# Nanobody substitutions against a Paenibacillus PqqD family protein

The target is a PqqD family protein from Paenibacillus.

Target sequence: MLSNVVYSKNISWTLLSDSMFVFDEITNKMYLFKGLSRDFWLLIQNNSNISDVIKKLAETNNVEYTFMENKVVQITNKLVKKNLLIWS

Starting nanobody, numbered sequentially along the chain: QVQLQESGGGLVQAGGSLRLSCAASGGTSGINLMAWFRQAPGKAREFAAGISVGSGSTDYEDSVKGRFTISRDNAKNTMYLQMNSLKPEDTAVYYCAANKIKNPLALGRERLYWYWGKGTQVTVSS

Predicted starting complex, target first:
């Protein structure tokens, strides 16, 4: 069962054209999100429950839930490992 | 859960006017962007007009600019679309949409809207 995530407190971001720049104020690292990672990051603002975000992403991309779940779980784990997201 | 209910659709002669309403209820705290999308028969759904809840800034698809006016009553959590000088090509199902995304560049990005109404039919006869 998937959990909720929230943004880490010292993270800022801005959308510029089709790219999103995410900045970690603690580490001074900048990340560039495009495509699925960008949309996932923005959609968390609507709903922090990962299963619900996976459902939304699967619907908008016209793919099966399990296919999208695999991609989103990988993205979430990477972002949590980088301290950009926090399990909540 | 945020719920969106459209009203005000109907049949109108070309050159006429309609005013659509979208009432938002249930957990509306944090809604930052609201928009109208429309889907004409046989076409993909497209952005028509959007409004930022906080700043009141608006944006319009070129084909409706000058004819449609979007507005919002913050106290009633209701968004309006005043549609003047209607044309047969405005015939579509009009959907109210909302999201909690703070970035105003998301205003016309259909894939980022989380909350959707069921739609209201607008038919413009010649």
């Amino acid at each position: 069962m998937l959990s909720n995530v929230v943004y880490s407190k010292n993270i800022s971001w801005t959308l510029l054209s089709d790219s999103m720049f995410v900045f970690d104020e603690i580490t001074n690292k900048m990340y560039l999100f495009k495509g699925l990672s960008r949309d996932f990051w923005l959609l968390i603002q609507n709903n922090s429950n990962i299963s619900d975000v996976i459902k939304k992403l699967a619907e908008t991309n016209n793919v099966e839930y399990t296919f999208m779940e695999n991609k989103v779980v990988q993205i979430t784990n990477k972002l949590v490992k980088k301290n950009l997201l926090i399990w909540s | 859960q945020v719920q969106l209910q459209e009203s005000g659709g109907g049949l109108v002669q070309a050159g006429g006017s309609l005013r659509l309403s979208c009432a938002a209820s249930g957990g509306t705290s944090g809604i930052n962007l609201m928009a109208w999308f429309r889907q004409a028969p046989g076409k993909a759904r497209e952005f028509a007009a959007g409004i930022s809840v906080g700043s009141g800034s608006t944006d319009y698809e070129d084909s409706v600019k000058g004819r449609f006016t979007i507005s919002r009553d913050n106290a009633k959590n209701t968004m309006y679309l005043q549609m003047n000088s209607l044309k047969p090509e405005d015939t579509a199902v009009y959907y109210c949409a909302a999201n909690k995304i703070k970035n105003p560049l998301a205003l016309g990005r259909e894939r980022l809207y989380w909350y959707w109404g069921k739609g209201t039919q607008v038919t413009v006869s010649s």

All structures here are computed, so every effect on binding is a prediction rather than a measurement.

Variant 1. The nanobody's CDR3 loop receives serine in place of Asn103, which grazes target Thr14 and Leu15, and asparagine in place of Arg111, which packs against target Thr60 and hydrogen-bonds to Asn61. Predicted binding improves, making this the current lead. Ser103 only brushes Leu15, while Asn111 keeps Thr60 and trades Asn61 for a hydrogen bond to target Asp39. That bond may help, though either substitution could be responsible.

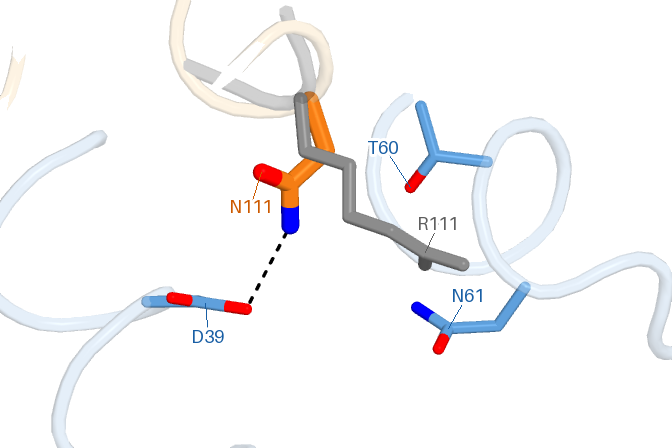
Asparagine in place of Arg111 near Asp39, Thr60 and Asn61, with the old side chain gray, the new one orange and target residues blue. Only one of the repeated predictions is pictured each time, with dashes for its possible hydrogen bonds; the text counts only contacts that most of the models share.

Variant 2. Asparagine returns in place of Ser103, beside target Leu15, with leucine in place of Arg109. This arginine hydrogen-bonds to the backbone of target Ser17 and forms a salt bridge with Asp18, despite the like charge of Arg38 nearby. Next to the current lead, the variant is predicted to bind far worse, and it has no reliable pose. Leucine can make neither polar link, which probably matters.

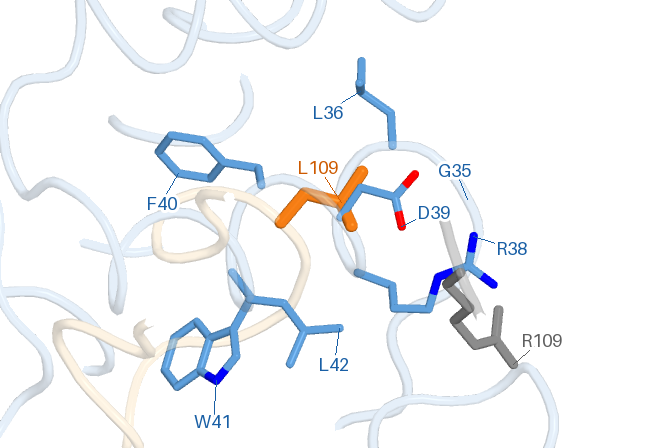
Leucine in place of Arg109, overlaid on the lead's pose, near target Arg38, Asp39 and Leu42.

Variant 3. Leucine goes in place of Lys100, glutamine in place of Lys102 and glutamate in place of Trp114. The lysines hydrogen-bond through their backbones to target Asn46 and Gln45, respectively, and the tryptophan lies against target Leu43, Asn46, Asn47, Asp52, Val53 and Lys56. With these introduced, binding is expected to weaken sharply. The pose is uncertain, but replacing a broad ring with a negative charge near Leu43 and Asp52 is a plausible cause.

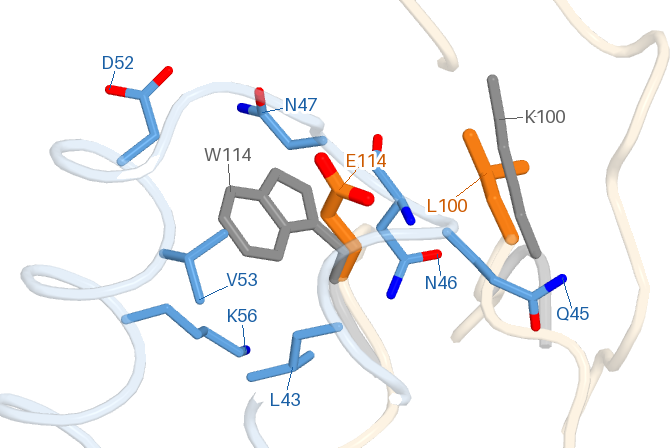
Glutamate in place of Trp114 and leucine in place of Lys100, overlaid on the lead's pose, near target Leu43, Asn46 and Lys56.

Variant 4. Phenylalanine goes in place of Leu105, which rests on target Leu15 and Leu16, and tryptophan in place of Leu112, which packs against the target helix at Asp39, Leu42 and Leu43. The predictions class this variant as strongly affinity-lowering, and no dependable pose emerges. Both positions stay hydrophobic, so the size or shape of the rings may be the problem.

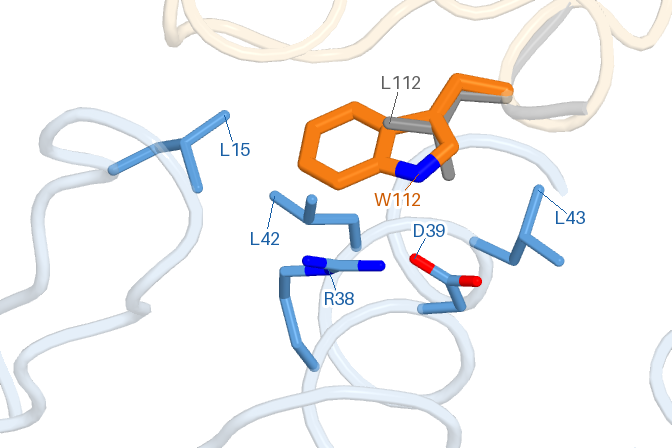
Tryptophan in place of Leu112, overlaid on the lead's pose, near target Asp39, Leu42 and Leu43.

Variant 5. This has arginine in place of Lys102, whose backbone bonds to target Gln45, and asparagine in place of Ser103, at the edge of target Leu15. Computed affinity turns out much lower, with the binding mode unresolved. The contacts offer little explanation, since arginine keeps the charge and the starting design accommodates Asn103.

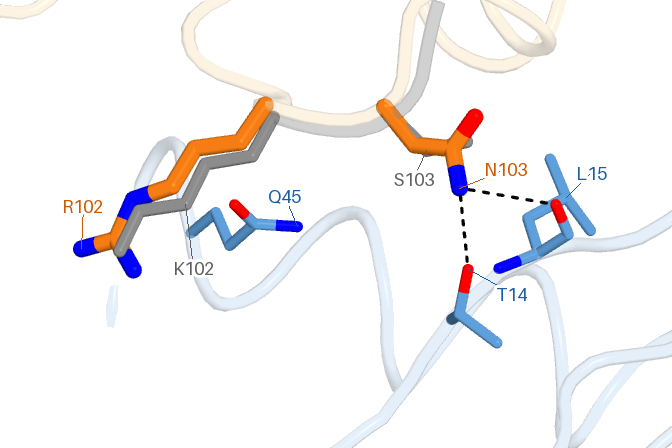
Asparagine in place of Ser103 and arginine in place of Lys102, with target Thr14, Leu15 and Gln45.

Variant 6. The binder takes tyrosine in place of both Arg109, the partner of target Ser17 and Asp18, and Asn111, which contacts target Asp39 and Thr60. A large predicted loss of binding follows, and the nanobody cannot be placed with confidence. Tyrosine cannot form the Asp18 salt bridge, and two rigid rings may fit these polar sites poorly.

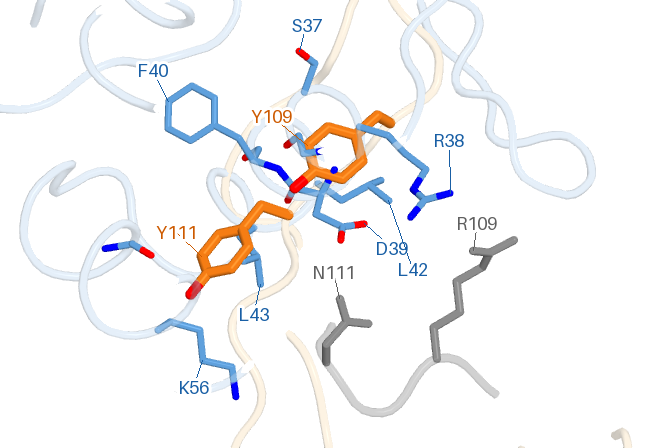
Tyrosines in place of Arg109 and Asn111, overlaid on the lead's pose, near target Arg38, Asp39 and Lys56.

Variant 7. Threonine goes in place of Asn99, which grazes target Asn46, and glycine in place of Leu105, which rests on target Leu15 and Leu16. Arginine returns in place of Asn111, beside target Asp39 and Thr60. Compared with the current lead, this variant is predicted to bind far better, and it becomes the new lead.

Thr99 hydrogen-bonds to Asn46, and Arg111 forms a salt bridge with Asp39 while contacting Thr60 and Asn61. Gly105 hardly reaches Leu15, but the binder's Ile101 gains packing against target Leu43. Glycine may let the loop settle more closely, although the contributions cannot be separated.

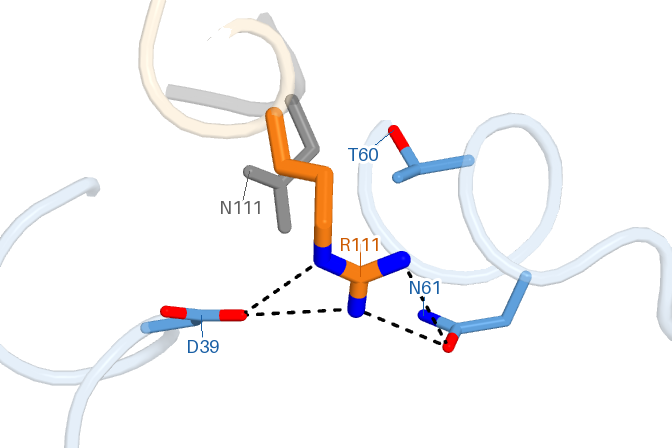
Arginine in place of Asn111, with target Asp39, Thr60 and Asn61.

Variant 8. Tryptophan goes in place of Pro104, which has no steady target contact, and lysine in place of Arg111, which contacts target Asp39, Thr60 and Asn61. With these introduced, binding is expected to improve, and the variant takes over as the current lead. Trp104 also makes no lasting contact, and Lys111 keeps Thr60 and Asn61 but loses the Asp39 salt bridge. The contacts do not explain the gain.

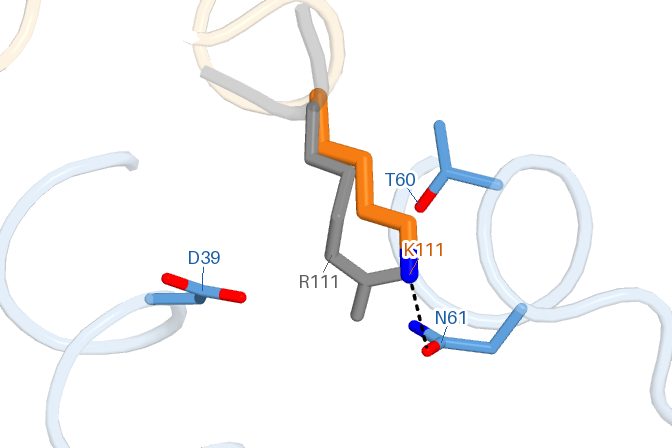
Lysine in place of Arg111, with target Asp39, Thr60 and Asn61.

Variant 9. Leucine goes in place of Ser103, which now packs against target Leu15, and methionine in place of Leu112, seated on target Asp39, Leu42 and Leu43. The pair is predicted to be strongly affinity-lowering. Leu103 reaches both Leu15 and Leu42, while Met112 loses Leu43. The extra hydrophobic contact is apparently not enough: methionine may fit the helix less snugly, or Leu103 may crowd the loop.

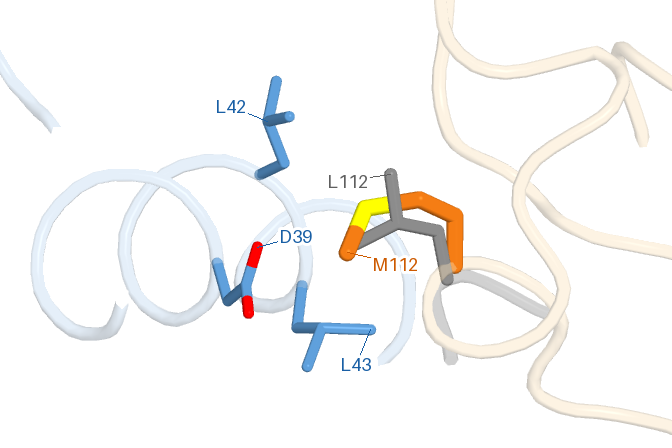
Methionine in place of Leu112, with target Asp39, Leu42 and Leu43.

Variant 10. Isoleucine goes in place of Lys100, at target Asn46; leucine in place of Ile101, which packs against target Leu42, Leu43 and Gln45; and asparagine in place of Arg109, at target Ser17 and Asp18. Modelled affinity comes out far lower, without a trustworthy pose. Asparagine is short and uncharged, so losing the Asp18 salt bridge may contribute, as may the altered branching at position 101.

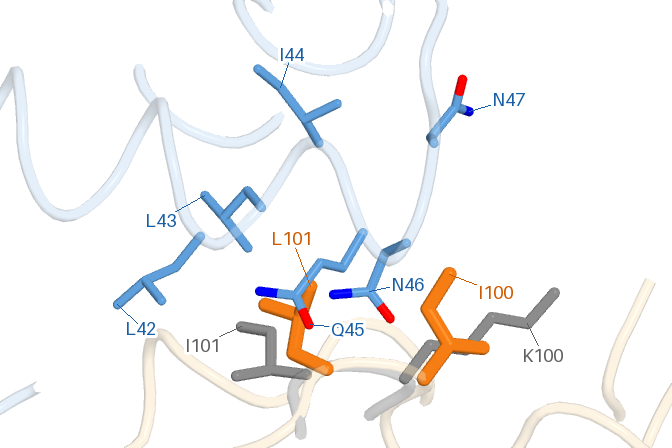
Leucine in place of Ile101 and isoleucine in place of Lys100, overlaid on the lead's pose, near target Leu42, Gln45 and Asn46.

Variant 11. The binder receives glutamate in place of Thr99, which hydrogen-bonds to target Asn46, leucine in place of Gly105, near target Leu15, and alanine in place of Tyr115, which skims Asn46. The predicted result is a severe impairment, with no settled pose. Glutamate may be too long to reproduce threonine's bond. Earlier leads carry Leu105, so that residue is not inherently incompatible with the pose.

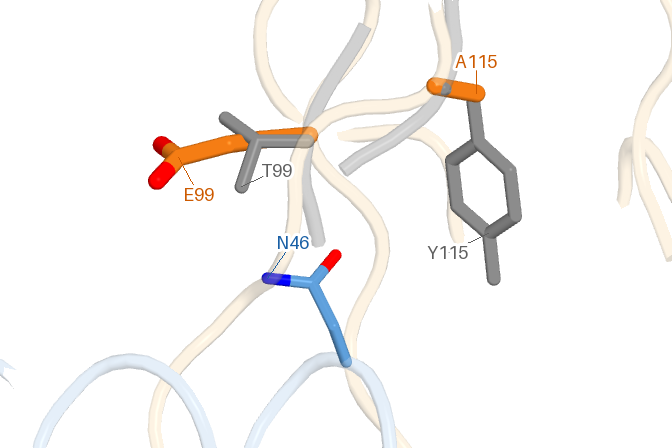
Glutamate in place of Thr99 and alanine in place of Tyr115, overlaid on the lead's pose, near target Asn46.

Variant 12. Alanine goes in place of Ile101, isoleucine in place of Gly105 and methionine in place of Trp114. Ile101 and Trp114 both pack against target Leu43 and its neighbors, while Gly105 only skirts target Leu15. Against the current lead, predicted binding is far worse, and the pose is unreliable. Shrinking both large side chains probably leaves the target's hydrophobic patch poorly covered.

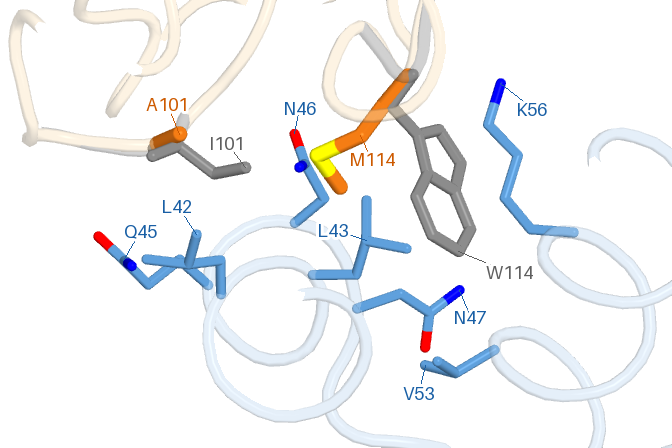
Methionine in place of Trp114 and alanine in place of Ile101, overlaid on the lead's pose, near target Leu42, Leu43 and Val53.

Variant 13. Aspartate goes in place of Ser103, on target Leu15, and histidine in place of Leu112, on target Asp39, Leu42 and Leu43. With this pair, binding is expected to weaken greatly, and no convincing pose is found. A charge and a polar ring would both face leucines, which probably cannot repay the cost of stripping away their water.

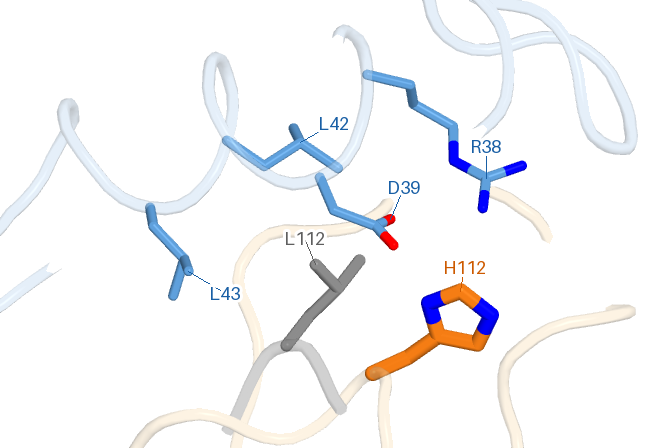
Histidine in place of Leu112, with target Arg38, Asp39, Leu42 and Leu43.

Variant 14. Isoleucine goes in place of Gly105 and tyrosine in place of Ala106, two small residues that only brush target Leu15. The variant is computed to be strongly affinity-lowering. Both new side chains pack against Leu15, and Tyr106 also reaches target Arg38 and Leu42. Elsewhere in the binder, however, Ser103 loses Leu15, Arg109 loses its bond to target Ser17, and Leu112 loses Leu42. The added bulk seems to displace more useful contacts than it creates.

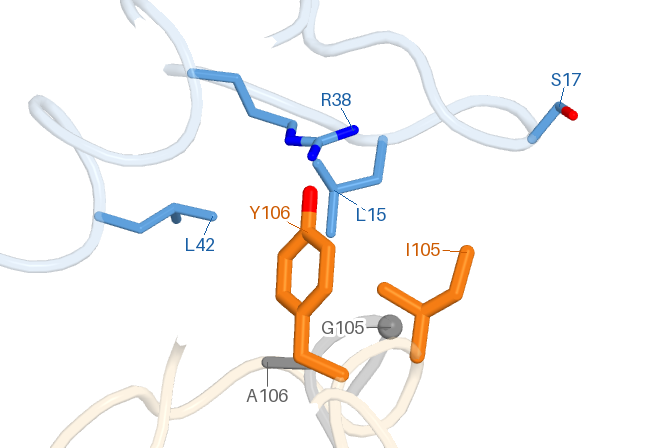
Tyrosine in place of Ala106 and isoleucine in place of Gly105, with target Leu15, Ser17, Arg38 and Leu42.

Variant 15. Valine goes in place of Ile101, on target Leu42, Leu43 and Gln45; tyrosine in place of Ser103, on target Leu15; and arginine in place of Tyr115, at the fringe of target Asn46. Predicted affinity ends up much lower, and the binding mode is uncertain. Valine may underfill isoleucine's site, while tyrosine may be too large for serine's.

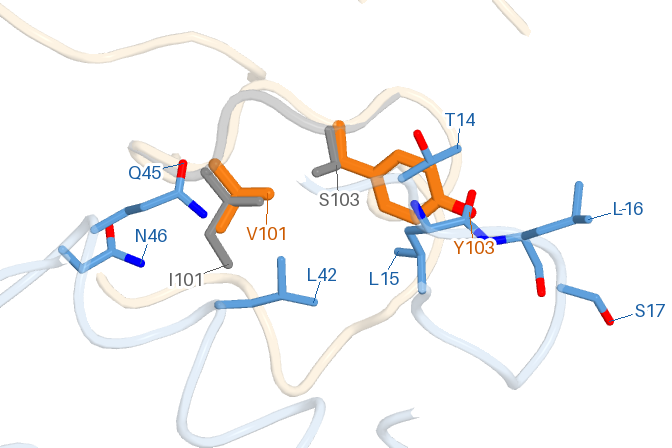
Tyrosine in place of Ser103 and valine in place of Ile101, overlaid on the lead's pose, near target Leu15, Leu42 and Gln45.

Variant 16. The binder takes tyrosine in place of Thr99, the hydrogen-bond partner of target Asn46, and threonine in place of Ile101, which covers target Leu42 and Leu43. A steep fall in predicted binding follows, with no well-defined pose. Tyrosine's hydroxyl probably sits too far out to keep the bond, and threonine offers the leucines less hydrophobic surface.

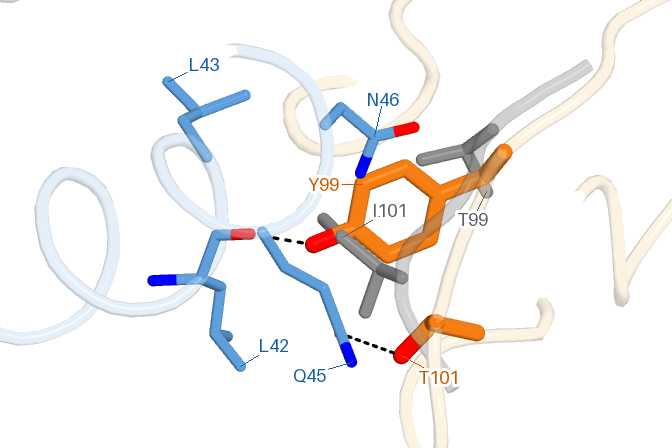
Threonine in place of Ile101 and tyrosine in place of Thr99, with target Leu42, Leu43, Gln45 and Asn46.

Variant 17. Serine goes in place of Lys100, at target Asn46; histidine in place of Ile101, on target Leu42, Leu43 and Gln45; and tyrosine in place of Arg109, at target Ser17 and Asp18. Beside the current lead, this is predicted to bind far worse, and its placement is doubtful. It removes the Asp18 salt bridge and puts a polar ring against leucines, either of which could be costly.

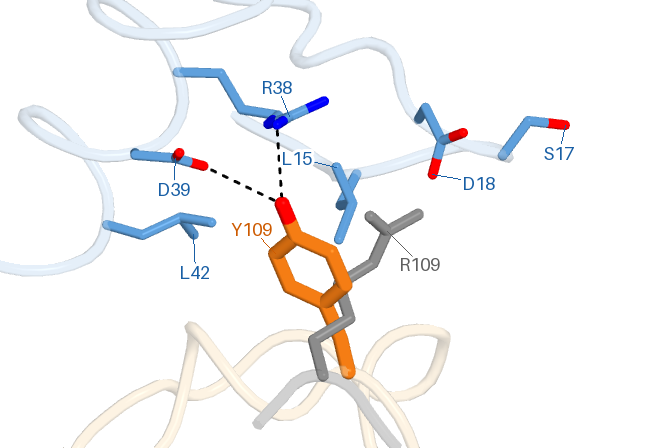
Tyrosine in place of Arg109, with target Ser17, Asp18 and Arg38.

Variant 18. Phenylalanine goes in place of both Gly105, near target Leu15, and Leu112, on target Asp39, Leu42 and Leu43. Histidine goes in place of Trp114, which spans target Leu43 to Lys56. With these introduced, binding is expected to weaken drastically, and no reliable pose emerges. The phenylalanines may crowd the interface, while histidine would cover less of it than tryptophan.

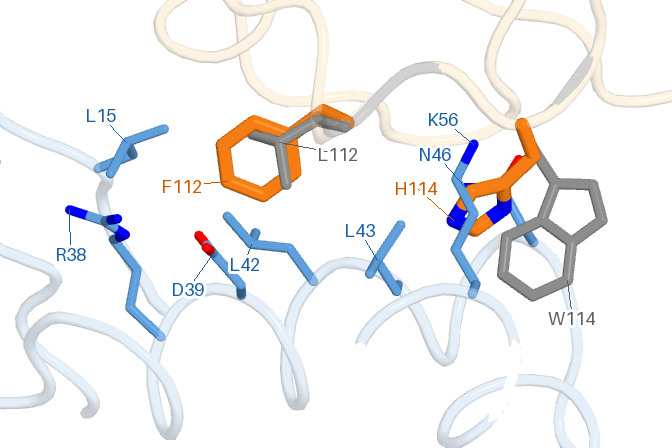
Histidine in place of Trp114 and phenylalanine in place of Leu112, overlaid on the lead's pose, near target Leu42, Leu43 and Lys56.

The best design overall is variant 8, which differs from the start by Thr99, Ser103, Trp104, Gly105 and Lys111. It has a confidently modelled interface and is predicted to bind far better than the starting nanobody.

Final sequence: QVQLQESGGGLVQAGGSLRLSCAASGGTSGINLMAWFRQAPGKAREFAAGISVGSGSTDYEDSVKGRFTISRDNAKNTMYLQMNSLKPEDTAVYYCAATKIKSWGALGREKLYWYWGKGTQVTVSS

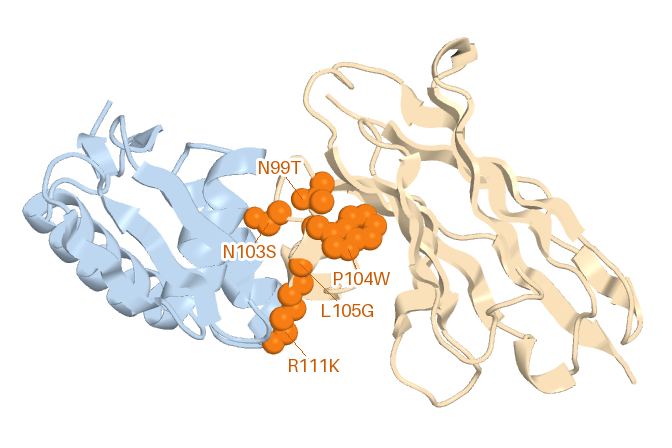
The final complex, with the target pale blue, the binder pale orange and side chains that differ from the start as orange spheres.

The predictions favor a CDR3 with closely fitted hydrophobic side chains on the target's helical face: Ile101 and Leu112 over target Leu42 and Leu43, and Trp114 reaching from Leu43 to Val53 and Lys56. Every variant altering one of these fares far worse, although each also carries other substitutions.

Around that core, they favor a short hydrogen-bonding residue, Thr99, at target Asn46, and a long, positive one, Arg109, at target Ser17 and Asp18. Lysine or arginine at binder position 111 reaches target Thr60 and Asn61, and a salt bridge to Asp39 appears optional. The backbones of the binder's Lys100, Lys102 and Tyr113 bond to target Asn46, Gln45 and Lys56, respectively, so the loop's shape is probably worth preserving.

Near target Leu15, the predictions favor small binder residues: Ser103, Gly105 and Ala106. They argue against adding bulk there, removing the charge at position 109, and putting polar, smaller or differently shaped side chains in the hydrophobic core.